The binder covers a largely helical face of the target, Sigma-70 region 2 from Eubacteriales, the part of the sigma factor that helps RNA polymerase recognize the −10 element of promoters. At one end of this face, the target's W58 offers a broad aromatic surface, with P17 and Q18 nearby. The middle combines an acidic patch (D42, D45, E47, E48) with a greasy strip (A51, L54, V55). At the far end, A122, I137 and Y141 sit among charged residues, including E126, R138 and E144.

Target sequence: MQSVEEQQILQILCRDPQKGLTEILDRYGGTLQAVIRRILHDPRDVEECIADVLVQCWRKAQSLQTQRTSLKGWLIVTARNKAIDRYRQLKREPTDPLPEDFERIVKEWENPDRSEAEELMAELVEEMEPPDREIFIRRYYGLESGREIGLALHMEEHAVNVRLSRGRARLKQKFLQRFGKEKRP

The binder is a 71-residue helical minibinder. Its first loop and helix 1 lie near W58, helix 2 runs along the acidic patch and greasy strip, and helix 4 spans from the acidic patch to the far end. Helix 3 makes no steady contact with the target.

Starting binder sequence: SDLRALFRALKSLPPSRLKVLLLYQVIMLAESPEDKREYFEAFKEAFEEAGGRDDPRLRYYYRRAKEEAAR

Predicted structure:
Amino acid sequence: MQSVEEQQILQILCRDPQKGLTEILDRYGGTLQAVIRRILHDPRDVEECIADVLVQCWRKAQSLQTQRTSLKGWLIVTARNKAIDRYRQLKREPTDPLPEDFERIVKEWENPDRSEAEELMAELVEEMEPPDREIFIRRYYGLESGREIGLALHMEEHAVNVRLSRGRARLKQKFLQRFGKEKRP
Amino acid sequence: SDLRALFRALKSLPPSRLKVLLLYQVIMLAESPEDKREYFEAFKEAFEEAGGRDDPRLRYYYRRAKEEAAR
């Protein structure tokens, strides 16, 4: 049920997006973070979901106003759904198992404040030959599936998955040569 | 809802990672190549101001935005 206050926020969002988005963040930002953080733990994922919710709110502002949809309710449901979708993308497994040392380092890779491993891995991915470079960037930074990458690059999903499998083996070899043995406390 | 109005609002935000992500969305929503290129220029400025070169996730969005603006 949409309150008079929510109607005013949506009117502002339609007329003055800077003011409207600021008002939404001031009133609902903490709630959105809390809802998303129950599902996603990396602050970067949380922030990316918040960006998605804000833009979608702007796109839907007139519809929400016309249908008298609860703004707070819609924001919470939307945030939860986007967080669940991202969580599912994060849980996608590579086609091949990673070696134990590499898996440990990849876990540290997920925390950029703490991981020289992430910087080295990013460098190694940047050194890859096309199309593998784009495939790996999309898979590991964009969380795109092999199917989605195939559609984007006009490749068969099977071919993308083969390149992911072979490329992981090459990245592992190069990573361990430069990081795994030399990174000792 | 006027996408150009959203773009101007986002462009005026102080530097932040969120600003970069929001400008990315505007590029993806733009329909004309001219608008995409204009919005990408603002995105590049926001990206540099946010230290995006040191953030692999923001580097992904940069590549996608550049790709989109080139269509």

Structures and effects alike were computed, the effects by comparing how a structure prediction model scored each interface; nothing here was measured.

## Mutant 1: Q25N

Q25 sits on the binder's helix 2, where it hydrogen-bonded to the target's D52 and lay against V55. Asparagine keeps the amide but is one carbon shorter. The mutation was predicted to leave binding about the same, so the parent sequence stood. N25 kept both contacts, although the binder's R17 no longer lay against E47. The retained amide probably explains the small effect.

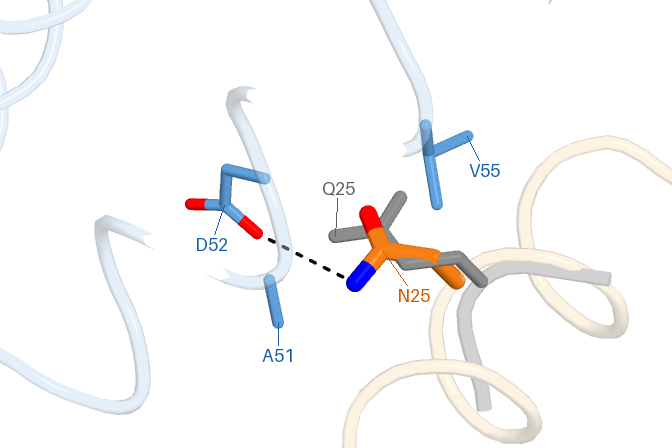
Q25N in close-up, with the old side chain in gray, the new one in orange and the target's A51, D52 and V55 in blue. The close-ups each come from a single predicted structure, whose polar contacts are dashed; the text follows the consensus of the predictions, so the two can differ.

## Mutant 2: D2F

D2 lies in the loop before helix 1 and only grazed the target's W58. The mutation replaced a small acid with a large aromatic ring. This mutant was predicted to bind much more weakly, and the parent sequence was kept. F2 did gain contact with W58, while the neighboring S1 lost its packing there. An aromatic pair would normally look favorable, so the contacts do not account for so large a loss.

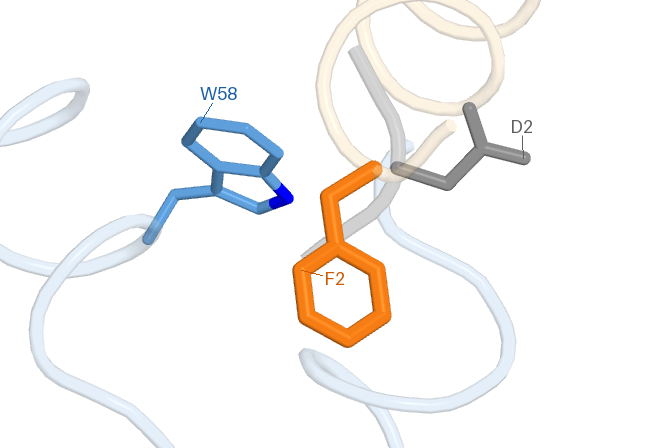
D2F in close-up, with the target's W58.

## Mutant 3: L10V/I27L

L10, on helix 1, came only marginally close to the target's L21, and I27, on helix 2, had no steady target contact. Both mutations exchanged one greasy side chain for another. Together they were expected to make no real difference, and the parent sequence was unchanged. V10 stayed at the margin and L27 remained without a partner, though S1 again lost its packing against W58. Conservative swaps away from the main contacts would plausibly matter little.

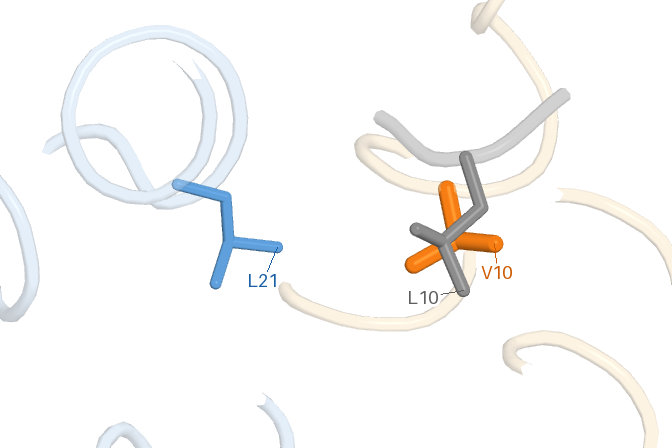
L10V in close-up, with the target's L21.

## Mutant 4: R17K/L18I

These neighbors open helix 2. R17 formed salt bridges with the target's E47 and E48, and its side chain also hydrogen-bonded to the backbone of R44. L18 lay against E47 and A51, while its backbone hydrogen-bonded to E47. The double mutation kept a positive charge at 17 and a greasy residue at 18, but was predicted to bind much more weakly. The parent sequence stayed in place. The model could not place this mutant reliably, so its new contacts cannot be read. Lysine has fewer hydrogen-bonding groups than arginine, which may have contributed, but the two mutations cannot be separated.

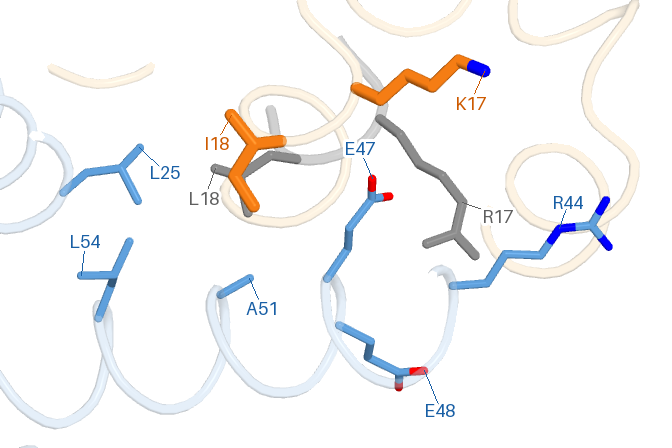
R17K and L18I in close-up, with the target's L25, R44, E47, E48, A51 and L54.

## Mutant 5: S1M/A5D

S1, in the first loop, lay against the target's W58 and hydrogen-bonded through its side chain to the W58 backbone. A5, on helix 1, made only slight contact with P17. The pair introduced a long, greasy side chain at 1 and an acid at 5. It was predicted to bind more tightly and became the parent sequence. M1 gave up the hydrogen bond but reached C14 and Q62 as well as W58, whereas D5 touched P17 no more than alanine had. The larger nonpolar surface of methionine probably suits the tryptophan, but the share owed to each mutation is unknown.

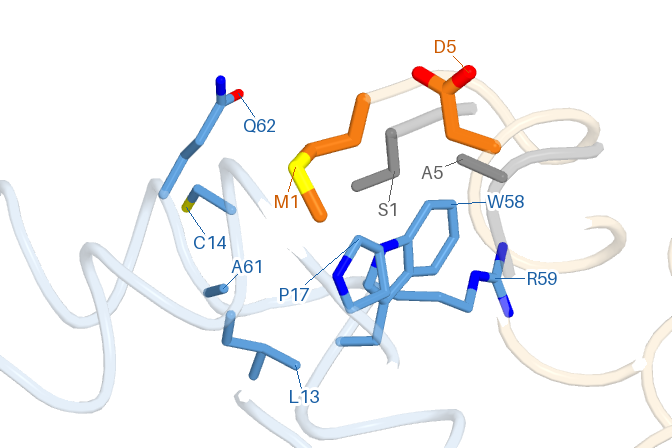
S1M and A5D in close-up, with the target's L13, C14, P17, W58, R59, A61 and Q62.

## Mutant 6: Q25N

The same helix 2 mutation was now made in the S1M/A5D background, where Q25 hydrogen-bonded to the target's D52 and lay against both D52 and V55. Again it was predicted to change little, and the parent sequence was retained. N25 kept the hydrogen bond and the V55 contact but lost its packing against D52, and the binder's L18 moved off L25. The shared amide remains the likeliest reason for the near-neutral result.

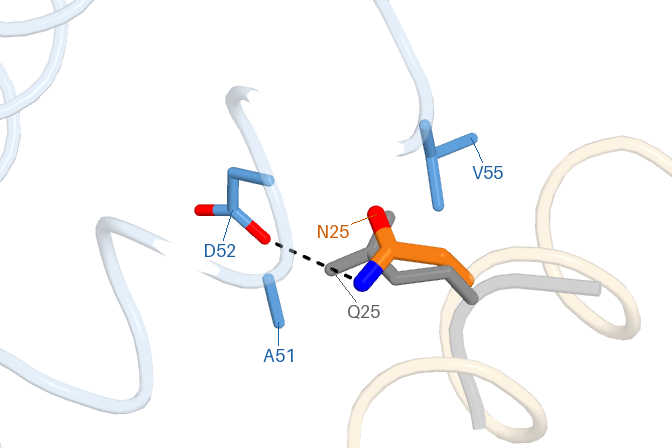
Q25N in the S1M/A5D background, with the target's A51, D52 and V55.

## Mutant 7: A9G

A9 is on helix 1, where its small methyl group rested against the target's P17 and Q18. Glycine removes that group. The mutation was expected to help, and A9G joined S1M and A5D in the parent sequence. Yet G9 had only a faint contact with Q18 and none with P17. The contacts therefore do not explain the gain, particularly as glycine usually makes a helix less stable.

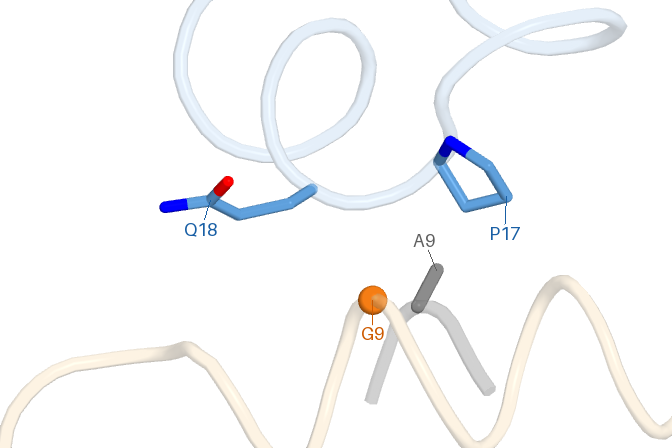
A9G in close-up, with the target's P17 and Q18.

## Mutant 8: Q25N

With A9G in place, Q25 still hydrogen-bonded to the target's D52 and packed against D52 and V55. Its replacement by asparagine was once more predicted to have almost no effect, leaving the parent sequence as it was. This time N25 kept only V55 and lost the hydrogen bond to D52. That bond therefore seems to contribute little to the prediction.

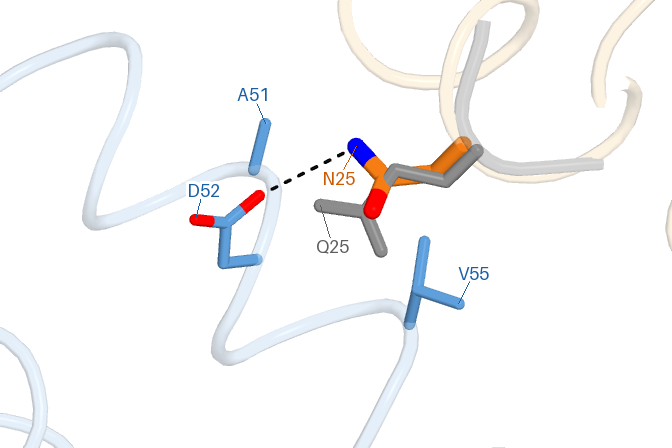
Q25N in the background that includes A9G, with the target's A51, D52 and V55.

## Mutant 9: D2K

D2, in the first loop, still just grazed the target's W58. Lysine reverses its charge and lengthens the side chain. Predicted binding was essentially unchanged, and the parent sequence remained. K2 also only skimmed W58, while M1 gained contact with A61. A side chain with so little contact probably has little influence through its charge.

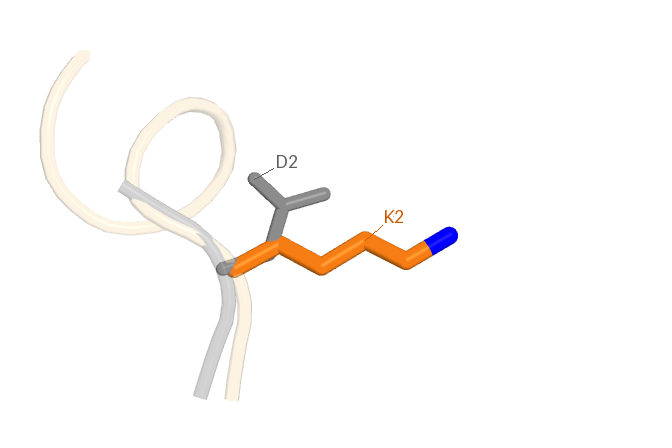
D2K in close-up, with no target residue close enough to be drawn.

## Mutant 10: Q25N/E41A

Q25 had its usual contacts with the target's D52 and V55, whereas E41, on helix 3, had none. The pair combined the shorter amide with the loss of an acid facing away from the target. It was expected to be neutral, and the parent sequence did not change. N25 kept the hydrogen bond to D52 and its contact with V55, and A41 touched nothing. Elsewhere, S12 gained a hydrogen bond to Q18 and P56 lost A122. E41's distance from the target fits the result.

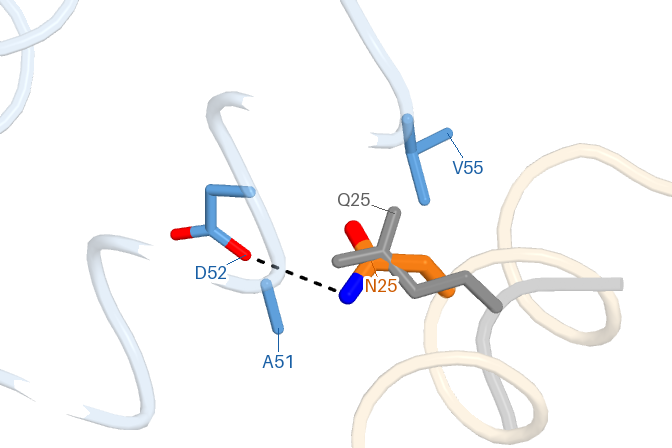
Q25N from the Q25N/E41A mutant, with the target's A51, D52 and V55.

## Mutant 11: S12A/Q25N

S12, near the end of helix 1, lay against the target's Q18, and Q25 held D52 and V55 as before. Alanine removes the serine hydroxyl. The double mutant was predicted to bind about as well as the parent sequence, which was kept. The backbone of A12 hydrogen-bonded to Q18, and N25 kept its hydrogen bond to D52 and its V55 contact, while R63 lost its salt bridge with E126. The serine hydroxyl is probably not essential here.

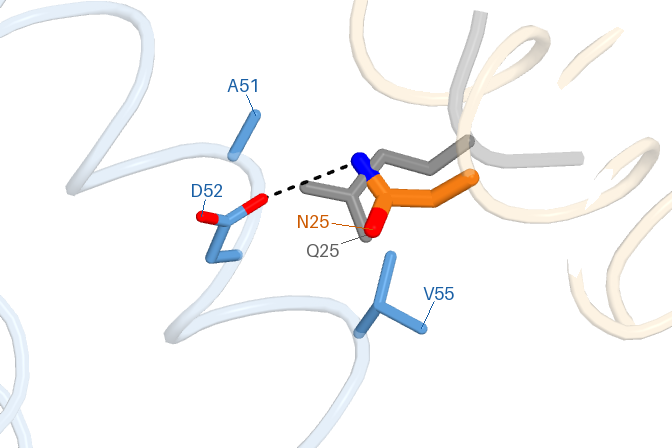
Q25N from the S12A/Q25N mutant, with the target's A51, D52 and V55.

## Mutant 12: S12K/R57Q

S12 again lay against the target's Q18. R57, on helix 4, formed salt bridges with D42, D45 and E48 and packed against R44, despite the nearby positive charges of R44 and R86. The mutations added a charge at 12 and removed one at 57. Together they were expected to hurt, and the parent sequence was retained. K12 still met Q18, but Q57 kept only R44, and Y60 lost I137 and Y141. Losing a positive charge among three acids is a plausible cause, though S12K was not tested separately.

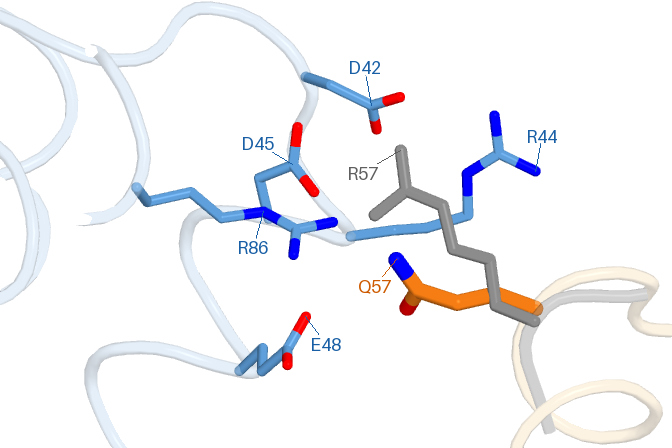
R57Q in close-up, with the target's D42, R44, D45, E48 and R86.

## Mutant 13: D2Q/Y60N

D2 made its usual slight contact with the target's W58. Y60, on helix 4, packed against I137, Y141 and G142 and hydrogen-bonded to E144. The pair neutralized the acid and replaced an aromatic ring with a small amide. Surprisingly, predicted binding barely moved, and the parent sequence stayed. N60 had no steady contact, and R63 lost its salt bridge with E126. M1 gained R59 and A61, which may have compensated in part, but the contacts do not settle the matter.

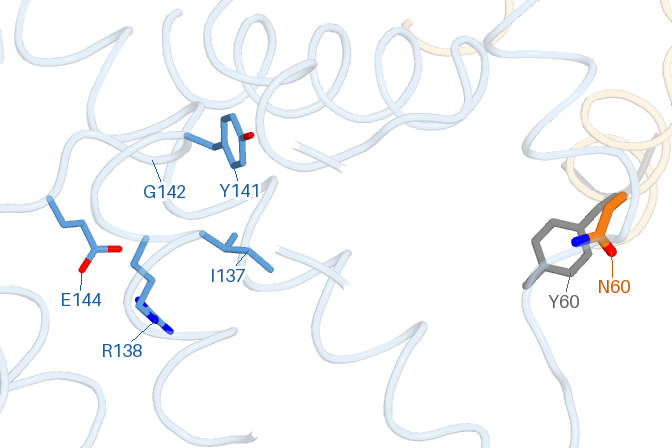
Y60N in close-up, with the target's I137, R138, Y141, G142 and E144.

## Mutant 14: E49Q

E49, on helix 3, had no steady contact with the target. Glutamine keeps much the same shape without the charge. The mutation was predicted to be neutral, so the parent sequence was unchanged. Q49 was equally remote from the target, which probably explains why the lost charge went unnoticed.

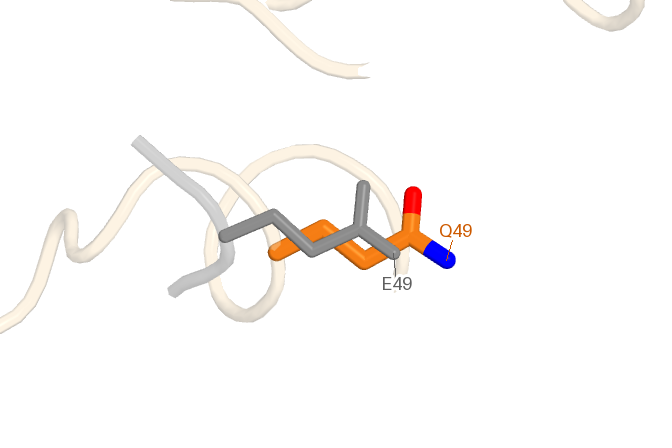
E49Q in close-up, with no target residue close enough to be drawn.

## Mutant 15: L6V/R17K

L6, on helix 1, packed against the target's W58. R17 packed against R44 and E47 and bridged E47 and E48. The mutations shortened one greasy side chain and exchanged arginine for lysine. This mutant was predicted to bind much more weakly, and the parent sequence was kept. The binder settled in a different pose, in which V6 met W58 and R59 but K17 had no steady contact. Loss of the arginine's acidic partners probably contributed, although L6V could also have done so.

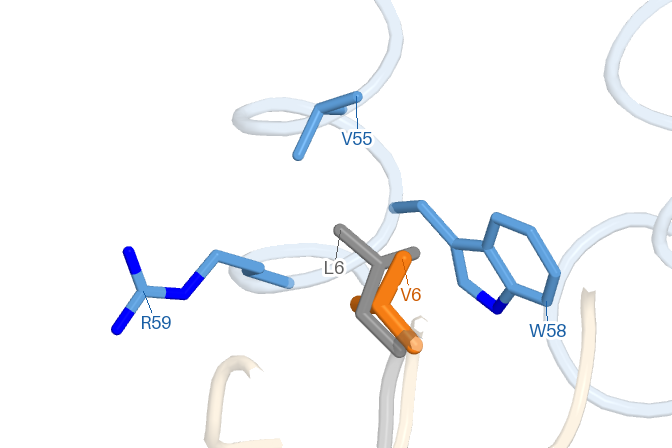
L6V in close-up, with the old binder laid onto the new pose and the target's V55, W58 and R59.

## Mutant 16: D54K

D54 lies in the loop before helix 4 and had no steady target contact. Lysine reverses its charge. The mutation was expected to make no appreciable difference, and the parent sequence stood. K54 came only marginally near E119, probably too slight a contact for their opposite charges to matter.

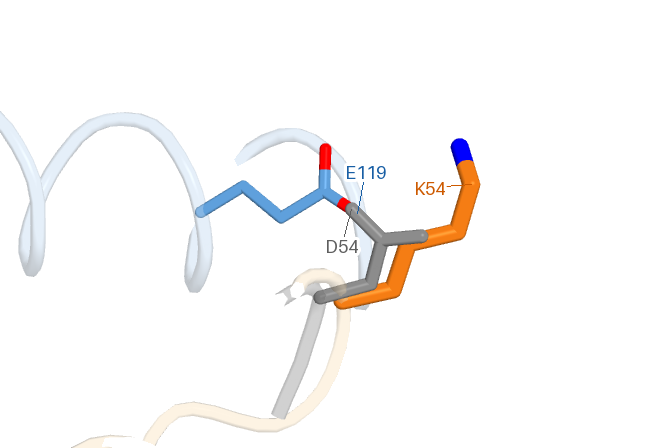
D54K in close-up, with the target's E119.

## The best design

The best design carried S1M, A5D and A9G, and was predicted to bind more tightly than the starting binder.

Final binder sequence: MDLRDLFRGLKSLPPSRLKVLLLYQVIMLAESPEDKREYFEAFKEAFEEAGGRDDPRLRYYYRRAKEEAAR

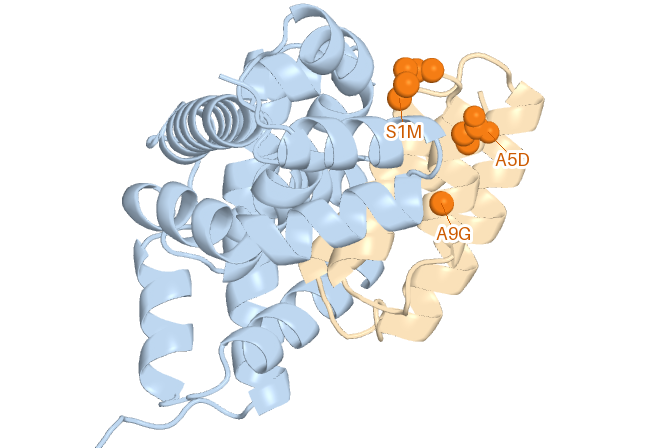
The whole final complex, with the target in pale blue, the binder in pale orange and the side chains that differ from the start as orange spheres.

## What this target wants from a binder

The predictions favor a greasy end that covers the target's W58. M1, L3 and L6 did this in the final model, and a long nonpolar side chain at 1 looks useful, although S1M was tested only with A5D. Position 2 tolerated lysine, and also glutamine alongside Y60N, but a large aromatic there was predicted to be costly. Glycine at 9 was favored for reasons the contacts do not reveal.

In the middle, the acidic patch calls for positive charge. Arginine at 17 is the safer choice, since both mutants with lysine there fared much worse, though each carried a second mutation. Arginine at 57 also appears worth keeping, with the same caution. Beside them, L18, L21 and L22 supplied greasy contacts; the last two were never varied, so their importance is inferred from the model alone.

Other positions were more forgiving. Asparagine served as well as glutamine at 25 in every background tried, and Y60 could apparently be lost alongside D2Q despite its many contacts. Changes at 41, 49 and 54, away from the main interface, offered no predicted gain. The predictions thus favor protecting the W58 contacts and the arginines facing the acids, and avoiding a bulky ring at position 2.